# Designing an antibody against S-adenosylmethionine decarboxylase proenzyme

The target is S-adenosylmethionine decarboxylase proenzyme from the TACK group of archaea, or possibly one domain of it.

Target sequence: MRREKGIHILLDLEGIEEKILDDSLYLNNLIDKVVKESGLKSFGTLYHKFVPQGFTSVTLLSASHISIHTWPEYGYIAADIFACEEPEKAVKAADILIRELKPKKVKKIIRRRGYIFTGYIVADRDGVSHRED

The site spans a helical face that includes Val91, Asp95, Ile98 and Arg99, a strand segment from Lys108 to Arg112, and loops bearing Lys5 and Lys102. The binder is an antibody Fv, with its heavy and light chains each numbered sequentially.

Starting design: VH: EVQLQESGPSLVKPSQTLSLTCSVTGDSIDDHLWSWIRKFPGNKLEYMGYILPEDYTYYHPSLKSRISITRDTSKNQYYLQLNSVTTEDTATYYCARDYYDYWGQGTSVTVSS VL: DIVLTQSPATLSVTPGDSVSLSCRASQSISSSLHWYQQKSHESPRLLIKYADQSVSGIPSRFSGSGSGTDFTLSINSVETEDFGMYFCQQSDDYPRTFGGGTKLEIK

A model of the two together, with the target as the first chain:
């Protein structure tokens, strides 16, 4: 049983021009650019444009995801990049996103995700569960 | 306010292992990307590598066979080990957060007999 | 590896002059180019990120421009505290690399 570790990059970006945070064509093209230039592989993007304004999207990657959520009225975007296998590509994806959005303020947090129990929890025939360490 | 400080020996003999410590205050090393950078005589800078949460590491390809970056979250410290040093490893060594915004003051290391 | 070539190697100026420092990349790095200042006995300080983006706490006399392979750091009206070394650094591809530096010194 291989153990998988995840790195989750959380971005809070402020001071971004309101118009670009409500521009679904620009934001979709930006996500495509981020995926291509970072070397991540995308299976597709689901997105939603809010009325009167705002944009949300999730892009499924081969071993992870990217999501963004915009609040144009506050010049703010929340983004997350979850990577399971190639953390340097996720770091690059975050850097590209920051580069293109040109925020005045950046909060970037990298968290360890998926504390991996040794092995996995199994139940025997009597329904008693145990953790393999 | 985030502060980083390098510590370790100022003199190491050839073929030995260079070991440095970066002590971090004002932030948790379990949250960010933490790097080592060195400056050679003549003002040449080299990005040596970084460590992420989950102990994922990236190393410069030329150093990969002899570098190790590790951490101890209980002490809020991360470490550089560079094996089999030569005089060409003489440099000022810096630790840095996210390689963009916070640097340590640097520690000078001479590799000499 | 992406090579960054900085020119000139040394630039001698009088306080009050405006100057431009050049950094040229061996291949396109888009806008993933950052500028650092290092004064004597100090650690490097980030001046400009992503070619032209301002950094909090850095005087407005520092500005950057460029994209692709050619990048410029401009200092409008150099002050006496500005003398020291200036480095560019790219983050477009691994390994991340630095330029050789430009020394800004008093004439």
């Amino acid at each position: 049983m291989r153990r998988e570790k995840g790195i989750h990059i959380l971005l809070d970006l402020e001071g971004i021009e309101e118009k670009i945070l409500d521009d679904s064509l620009y934001l979709n093209n930006l996500i495509d650019k981020v995926v291509k230039e970072s070397g991540l592989k995308s299976f597709g993007t689901l997105y939603h444009k809010f009325v009167p304004q705002g944009f949300t999207s999730v892009t499924l990657l081969s071993a992870s995801h990217i999501s963004i959520h915009t609040w144009p009225e506050y010049g703010y975007i929340a983004a997350d990049i979850f990577a399971c296998e190639e953390p340097e590509k996720a770091v690059k994806a975050a850097d590209i996103l920051i580069r293109e959005l040109k925020p005045k303020k950046v909060k970037k947090i990298i968290r360890r995700r998926g504390y991996i129990f040794t092995g996995y929890i199994v139940a025997d025939r009597d329904g008693v569960s145990h953790r393999e360490d | 306010e985030v502060q980083l400080q390098e510590s370790g020996p100022s003199l190491v003999k050839p073929s030995q292992t260079l070991s440095l410590t970066c002590s971090v205050t004002g932030d948790s090393i379990d949250d960010h990307l933490w790097s080592w950078i060195r400056k050679f005589p003549g003002n040449k800078l080299e990005y040596m590598g970084y460590i992420l949460p989950e102990d994922y590491t990236y190393y410069h390809p030329s150093l990969k066979s002899r570098i190790s970056i590790t951490r101890d979250t209980s002490k809020n410290q991360y470490y550089l080990q560079l094996n089999s040093v030569t005089t060409e490893d003489t440099a000022t060594y810096y630790c840095a957060r996210d390689y963009y915004d916070y640097w340590g003051q640097g520690t000078s290391v001479t590799v000499s007999s | 590896d992406i090579v960054l070539t900085q020119s000139p190697a040394t630039l001698s100026v009088t306080p009050g002059d405006s100057v431009s420092l050049s950094c040229r990349a061996s291949q396109s790095i888009s806008s993933s180019l950052h500028w650092y200042q290092q004064k004597s006995h100090e650690s490097p300080r980030l001046l400009i990120k992503y070619a032209d983006q301002s950094v909090s706490g850095i005087p407005s006399r520092f500005s950057g421009s460029g994209s692709g392979t050619d990048f410029t750091l401009s200092i409008n009206s150099v002050e006496t505290e500005d003398f020291g070394m200036y480095f560019c650094q790219q983050s477009d591809d691994y390994p991340r690399t630095f330029g050789g530096g430009t020394k800004l010194e008093i004439k």

Every structure and outcome here is predicted by computation rather than measured. Each round mutates the incumbent, the best design so far.

## Round 1

Does mutating light tyrosine 50 to arginine disrupt association with the target?

Result: Yes, predicted association is severely disrupted. Light Tyr50 hydrogen-bonds to the backbone of target Asp95 and rests against Ile98 and Arg99. The variant cannot be placed reliably, but a positive charge beside target Arg99 is plausibly unwelcome.

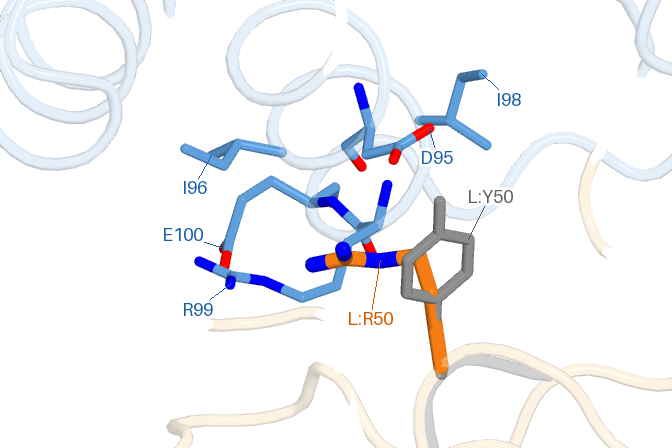
Light tyrosine 50 (gray) to arginine (orange), overlaid on the earlier pose, with target Asp95, Ile98 and Arg99 (blue). Here and below, any dashes link polar atoms that lie close in one sampled model; the description keeps to bonds found in a majority of the models.

## Round 2

Does mutating light serine 32 to phenylalanine affect binding?

Result: It seems to: predicted binding weakens. Light Ser32 hydrogen-bonds to target Arg99, and phenylalanine lacks the hydroxyl for that. No dependable pose emerges, and serine stays.

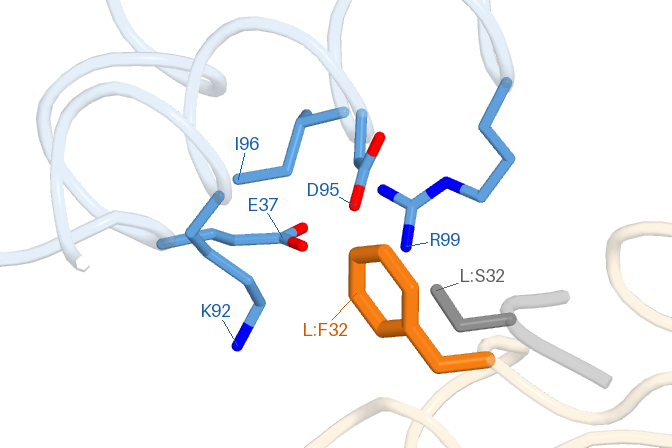
Light serine 32 to phenylalanine, with target Lys92, Asp95 and Arg99.

## Round 3

Does mutating heavy glutamate 54 to phenylalanine weaken or strengthen the binder's grip?

Result: It strengthens the modelled grip, and this variant becomes the incumbent. A salt bridge to target Arg112 and a backbone hydrogen bond to Lys5 give way to broader packing across target Lys5, Gly6, Arg112, Arg113 and Ile116. Elsewhere, heavy His32 loses a hydrogen bond and heavy Tyr56 some packing. Either the added surface or the removal of glutamate may outweigh these losses.

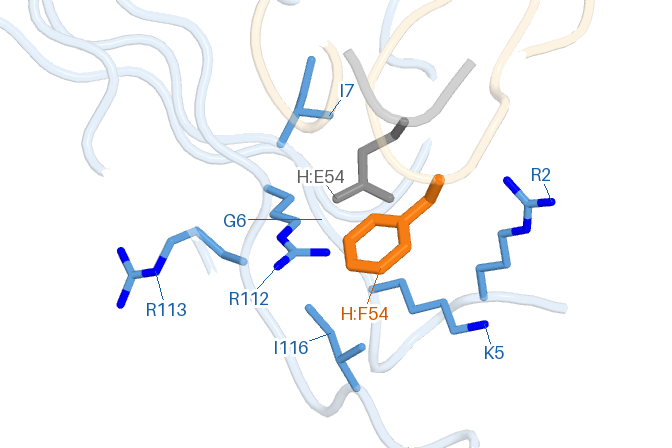
Heavy glutamate 54 to phenylalanine, with target Lys5, Gly6, Arg112, Arg113 and Ile116.

## Round 4

Gain, loss or no change from light serine 30 to tryptophan with light serine 54 to lysine?

Result: A large predicted loss. Light Trp30 keeps contact with target Arg99 and reaches Lys102, while light position 54 makes no lasting contact either way. The pose shifts: the light chain gains packing, but the heavy chain loses some against target Val91, Ile109 and Ile110. That trade may explain the loss.

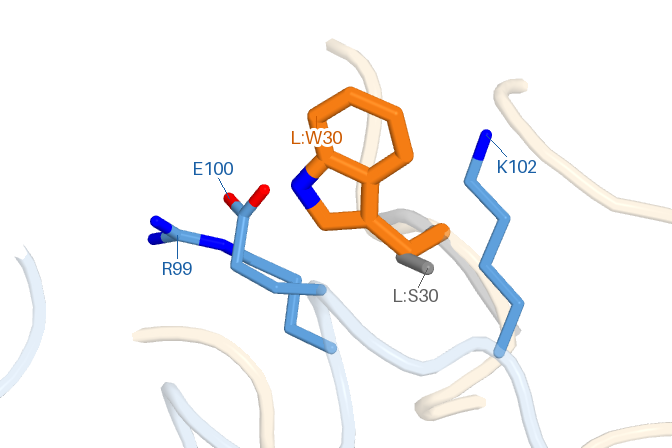
Light serine 30 to tryptophan, with the old binder overlaid on the new pose beside target Arg99, Glu100 and Lys102.

## Round 5

Does mutating light tyrosine 50 to proline disrupt association?

Result: Yes, severely, according to the prediction. The tyrosine engages target Asp95, Ile98 and Arg99, whereas the proline variant has no trustworthy placement. Since arginine also fares badly, the missing aromatic ring is a likely common cause.

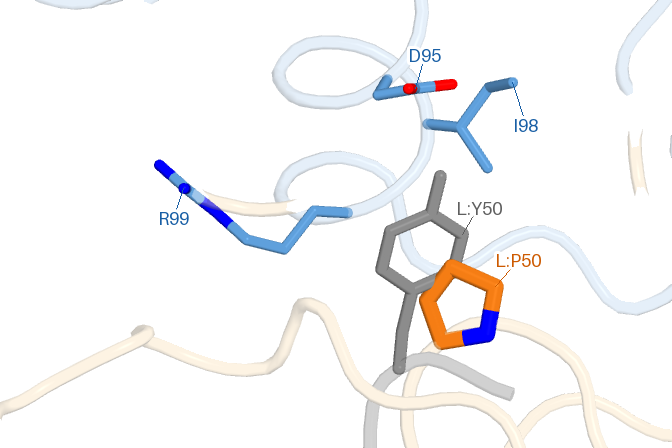
Light tyrosine 50 to proline, with target Asp95, Ile98 and Arg99.

## Round 6

Do light serine 31 to glycine and light aspartate 52 to tyrosine affect binding?

Result: They seem to: computed binding weakens. Light Gly31 only grazes target Arg99, where serine packs, and light Tyr52 replaces a salt bridge to target Lys102 with packing. New contacts elsewhere, including a salt bridge from light Asp92 to target Arg99, apparently do not compensate.

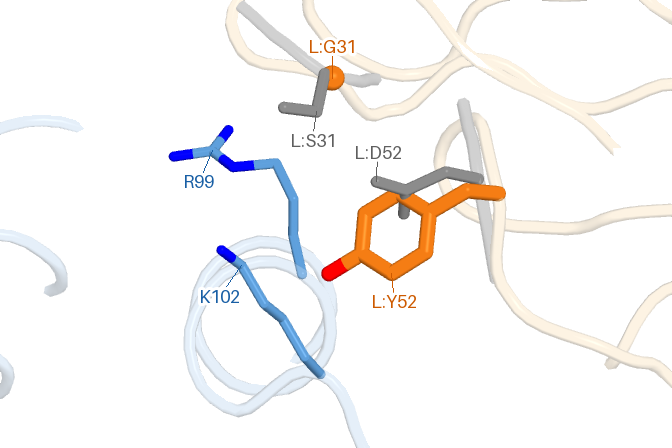
Light aspartate 52 to tyrosine and serine 31 to glycine, with target Arg99 and Lys102.

## Round 7

Do heavy tyrosine 56 to glutamate and light serine 54 to alanine weaken or strengthen the grip?

Result: They greatly weaken the predicted grip. Heavy Tyr56 hydrogen-bonds to the backbone of target Lys5 and lies against Pro87; glutamate offers only a salt bridge to that lysine. Light position 54 has no steady contact, so the lost tyrosine is the likelier cause, though it is not tested alone.

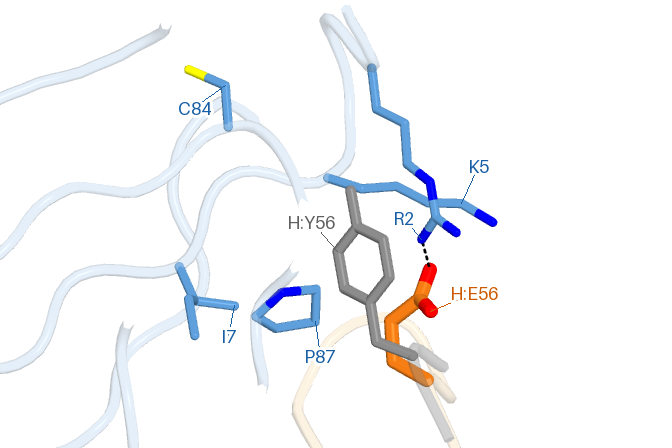
Heavy tyrosine 56 to glutamate, with target Lys5, Ile7 and Pro87.

## Round 8

Gain, loss or no change from heavy aspartate 31 to glutamate with light serine 31 to glycine?

Result: A predicted gain, and both mutations carry forward. Heavy Glu31 keeps the salt bridge to target Arg111 and gives up a hydrogen bond to Arg112. It takes over from heavy His32 both the packing against target Ile109 and a backbone-to-backbone hydrogen bond with Ile110. Light Gly31 again only brushes target Arg99. The longer acid may fit the strand better, but neither mutation is isolated.

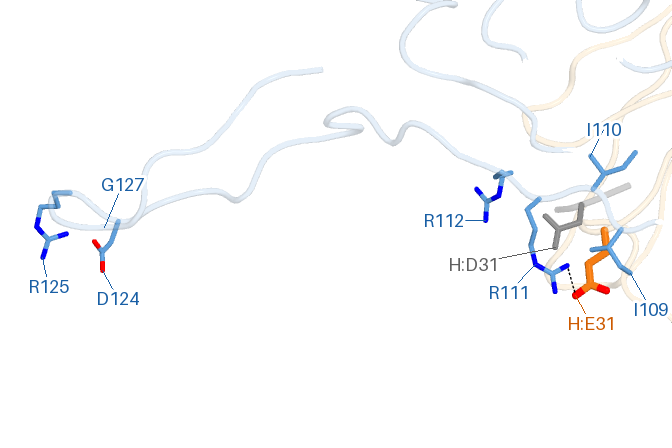
Heavy aspartate 31 to glutamate, with target Ile109, Ile110, Arg111 and Arg112.

## Round 9

Do heavy leucine 33 to phenylalanine and light serine 32 to tyrosine disrupt association?

Result: Yes, modelled association suffers badly. In the incumbent, heavy Leu33 touches target Val91 and light Ser32 hydrogen-bonds to target Arg99. The larger rings may crowd the helix, although no reliable pose is available to show it.

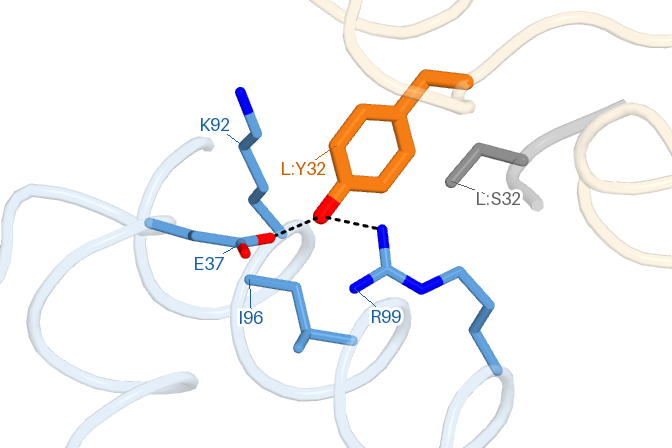
Light serine 32 to tyrosine, with target Lys92, Ile96 and Arg99.

## Round 10

Do heavy phenylalanine 54 to glycine and heavy tyrosine 99 to glutamate affect binding?

Result: They seem to: predicted binding improves, and both join the incumbent. Heavy Glu99 gives up packing against target Ile98 and Val106, but stays against Lys108 and adds a salt bridge to it. Heavy Gly54 sheds nearly all the ring's contacts, so that packing is dispensable in this combination. Either charge pairing or a more flexible loop could account for the gain.

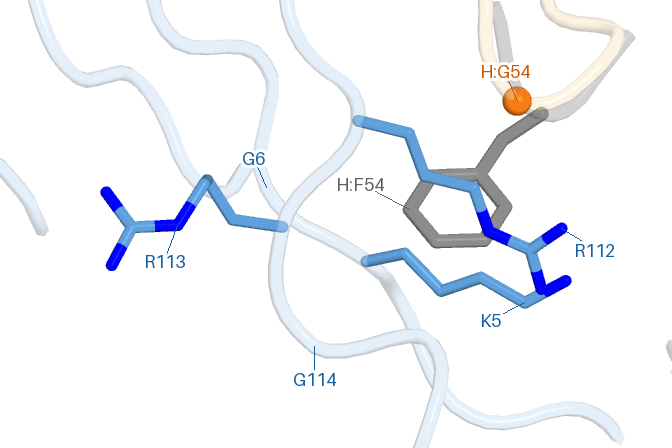
Heavy phenylalanine 54 to glycine, with target Lys5, Gly6, Arg112 and Arg113.

## Round 11

Do heavy glutamate 99 to leucine and light aspartate 92 to asparagine weaken or strengthen the grip?

Result: Neither; the computed grip is essentially unchanged, and the incumbent stays. Heavy Leu99 loses the salt bridge to target Lys108 and finds no steady partner. Light Asn92 keeps a backbone hydrogen bond to target Lys92 while removing a negative charge near target Glu37. The effects may cancel, or both may be small.

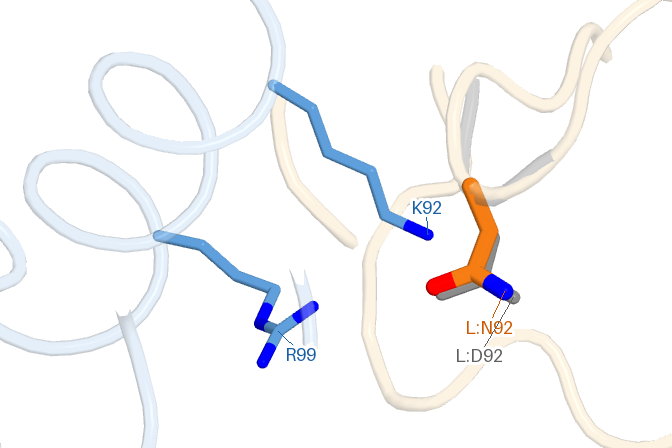
Light aspartate 92 to asparagine, with target Lys92 and Arg99.

## Round 12

Gain, loss or no change from light tyrosine 50 to tryptophan with light aspartate 52 to tyrosine?

Result: A predicted loss. Light Trp50 still lies against target Asp95 and Arg99 but loses the hydrogen bond to Asp95 and the contact with Ile98. Light Tyr52 trades the salt bridge to target Lys102 for a hydrogen bond and packing. Light Gln53 also loses its bond to the backbone of target Ile98. Either mutation could be responsible.

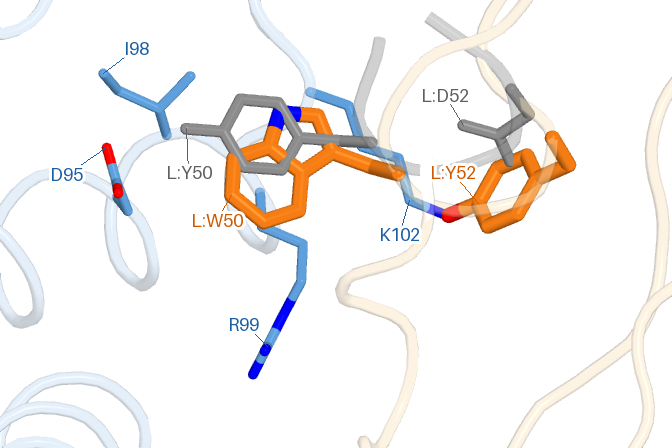
Light tyrosine 50 to tryptophan and aspartate 52 to tyrosine, with target Asp95, Ile98, Arg99 and Lys102.

## Round 13

Do light isoleucine 29 to valine and light aspartate 92 to asparagine disrupt association?

Result: No, predicted association is about the same, and neither is kept. Light position 29 has no steady target contact, and light Asn92 preserves its backbone bond to target Lys92. Heavy Tyr56 and light Gln53 each lose a hydrogen bond, with no evident net cost.

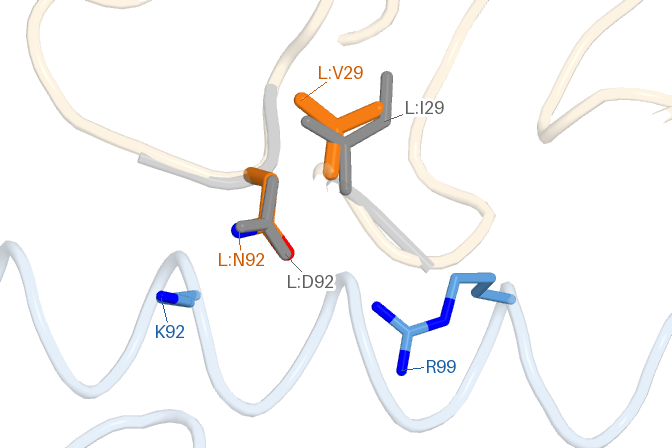
Light aspartate 92 to asparagine and isoleucine 29 to valine, with target Lys92 and Arg99.

## Round 14

Do heavy leucine 52 to isoleucine and light aspartate 92 to asparagine affect binding?

Result: They don't appear to in the prediction, so the incumbent stays. Heavy position 52 moves its packing from target Val91 to Ile7, plausibly an even hydrophobic exchange. Light Asn92 again removes the charge near target Glu37 without visible benefit.

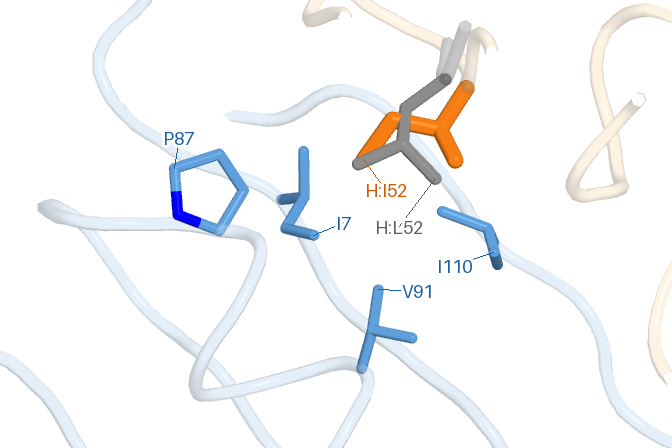
Heavy leucine 52 to isoleucine, with target Ile7, Pro87, Val91 and Ile110.

## The resulting design

The best design comes from round 10. Relative to the start, it carries heavy aspartate 31 to glutamate, heavy glutamate 54 to glycine, heavy tyrosine 99 to glutamate and light serine 31 to glycine. It is predicted to bind far better, with moderate confidence in the modelled interface.

Final design: VH: EVQLQESGPSLVKPSQTLSLTCSVTGDSIDEHLWSWIRKFPGNKLEYMGYILPGDYTYYHPSLKSRISITRDTSKNQYYLQLNSVTTEDTATYYCARDEYDYWGQGTSVTVSS VL: DIVLTQSPATLSVTPGDSVSLSCRASQSISGSLHWYQQKSHESPRLLIKYADQSVSGIPSRFSGSGSGTDFTLSINSVETEDFGMYFCQQSDDYPRTFGGGTKLEIK

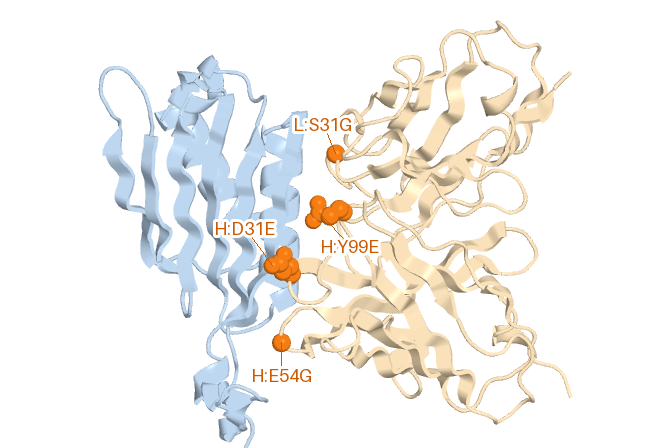
The final complex, with the target pale blue, the binder pale orange and side chains that differ from the start as orange spheres.

## What this target wants

Along the target's basic strand, the predictions favor a design with acids: heavy Glu31 pairs with target Arg111, and heavy Glu99 with target Lys108, though the latter pairing may be dispensable. Heavy position 54 needs no acid, and glycine serves there alongside heavy Glu99.

On the helical face, they favor light Tyr50 against target Asp95, Ile98 and Arg99, a small hydroxyl side chain at light 32, and light Asp52 opposite target Lys102. Aliphatic residues at heavy 33 and 52, together with heavy Tyr56, cover the hydrophobic patch of target Ile7, Pro87 and Val91. Light 92 appears to accept aspartate or asparagine.

The predictions disfavor replacing light Tyr50 or putting an aromatic ring at light 32. On the less direct evidence of paired mutations, they also disfavor an acid at heavy 56 and bulky rings at light 30, light 52 or heavy 33.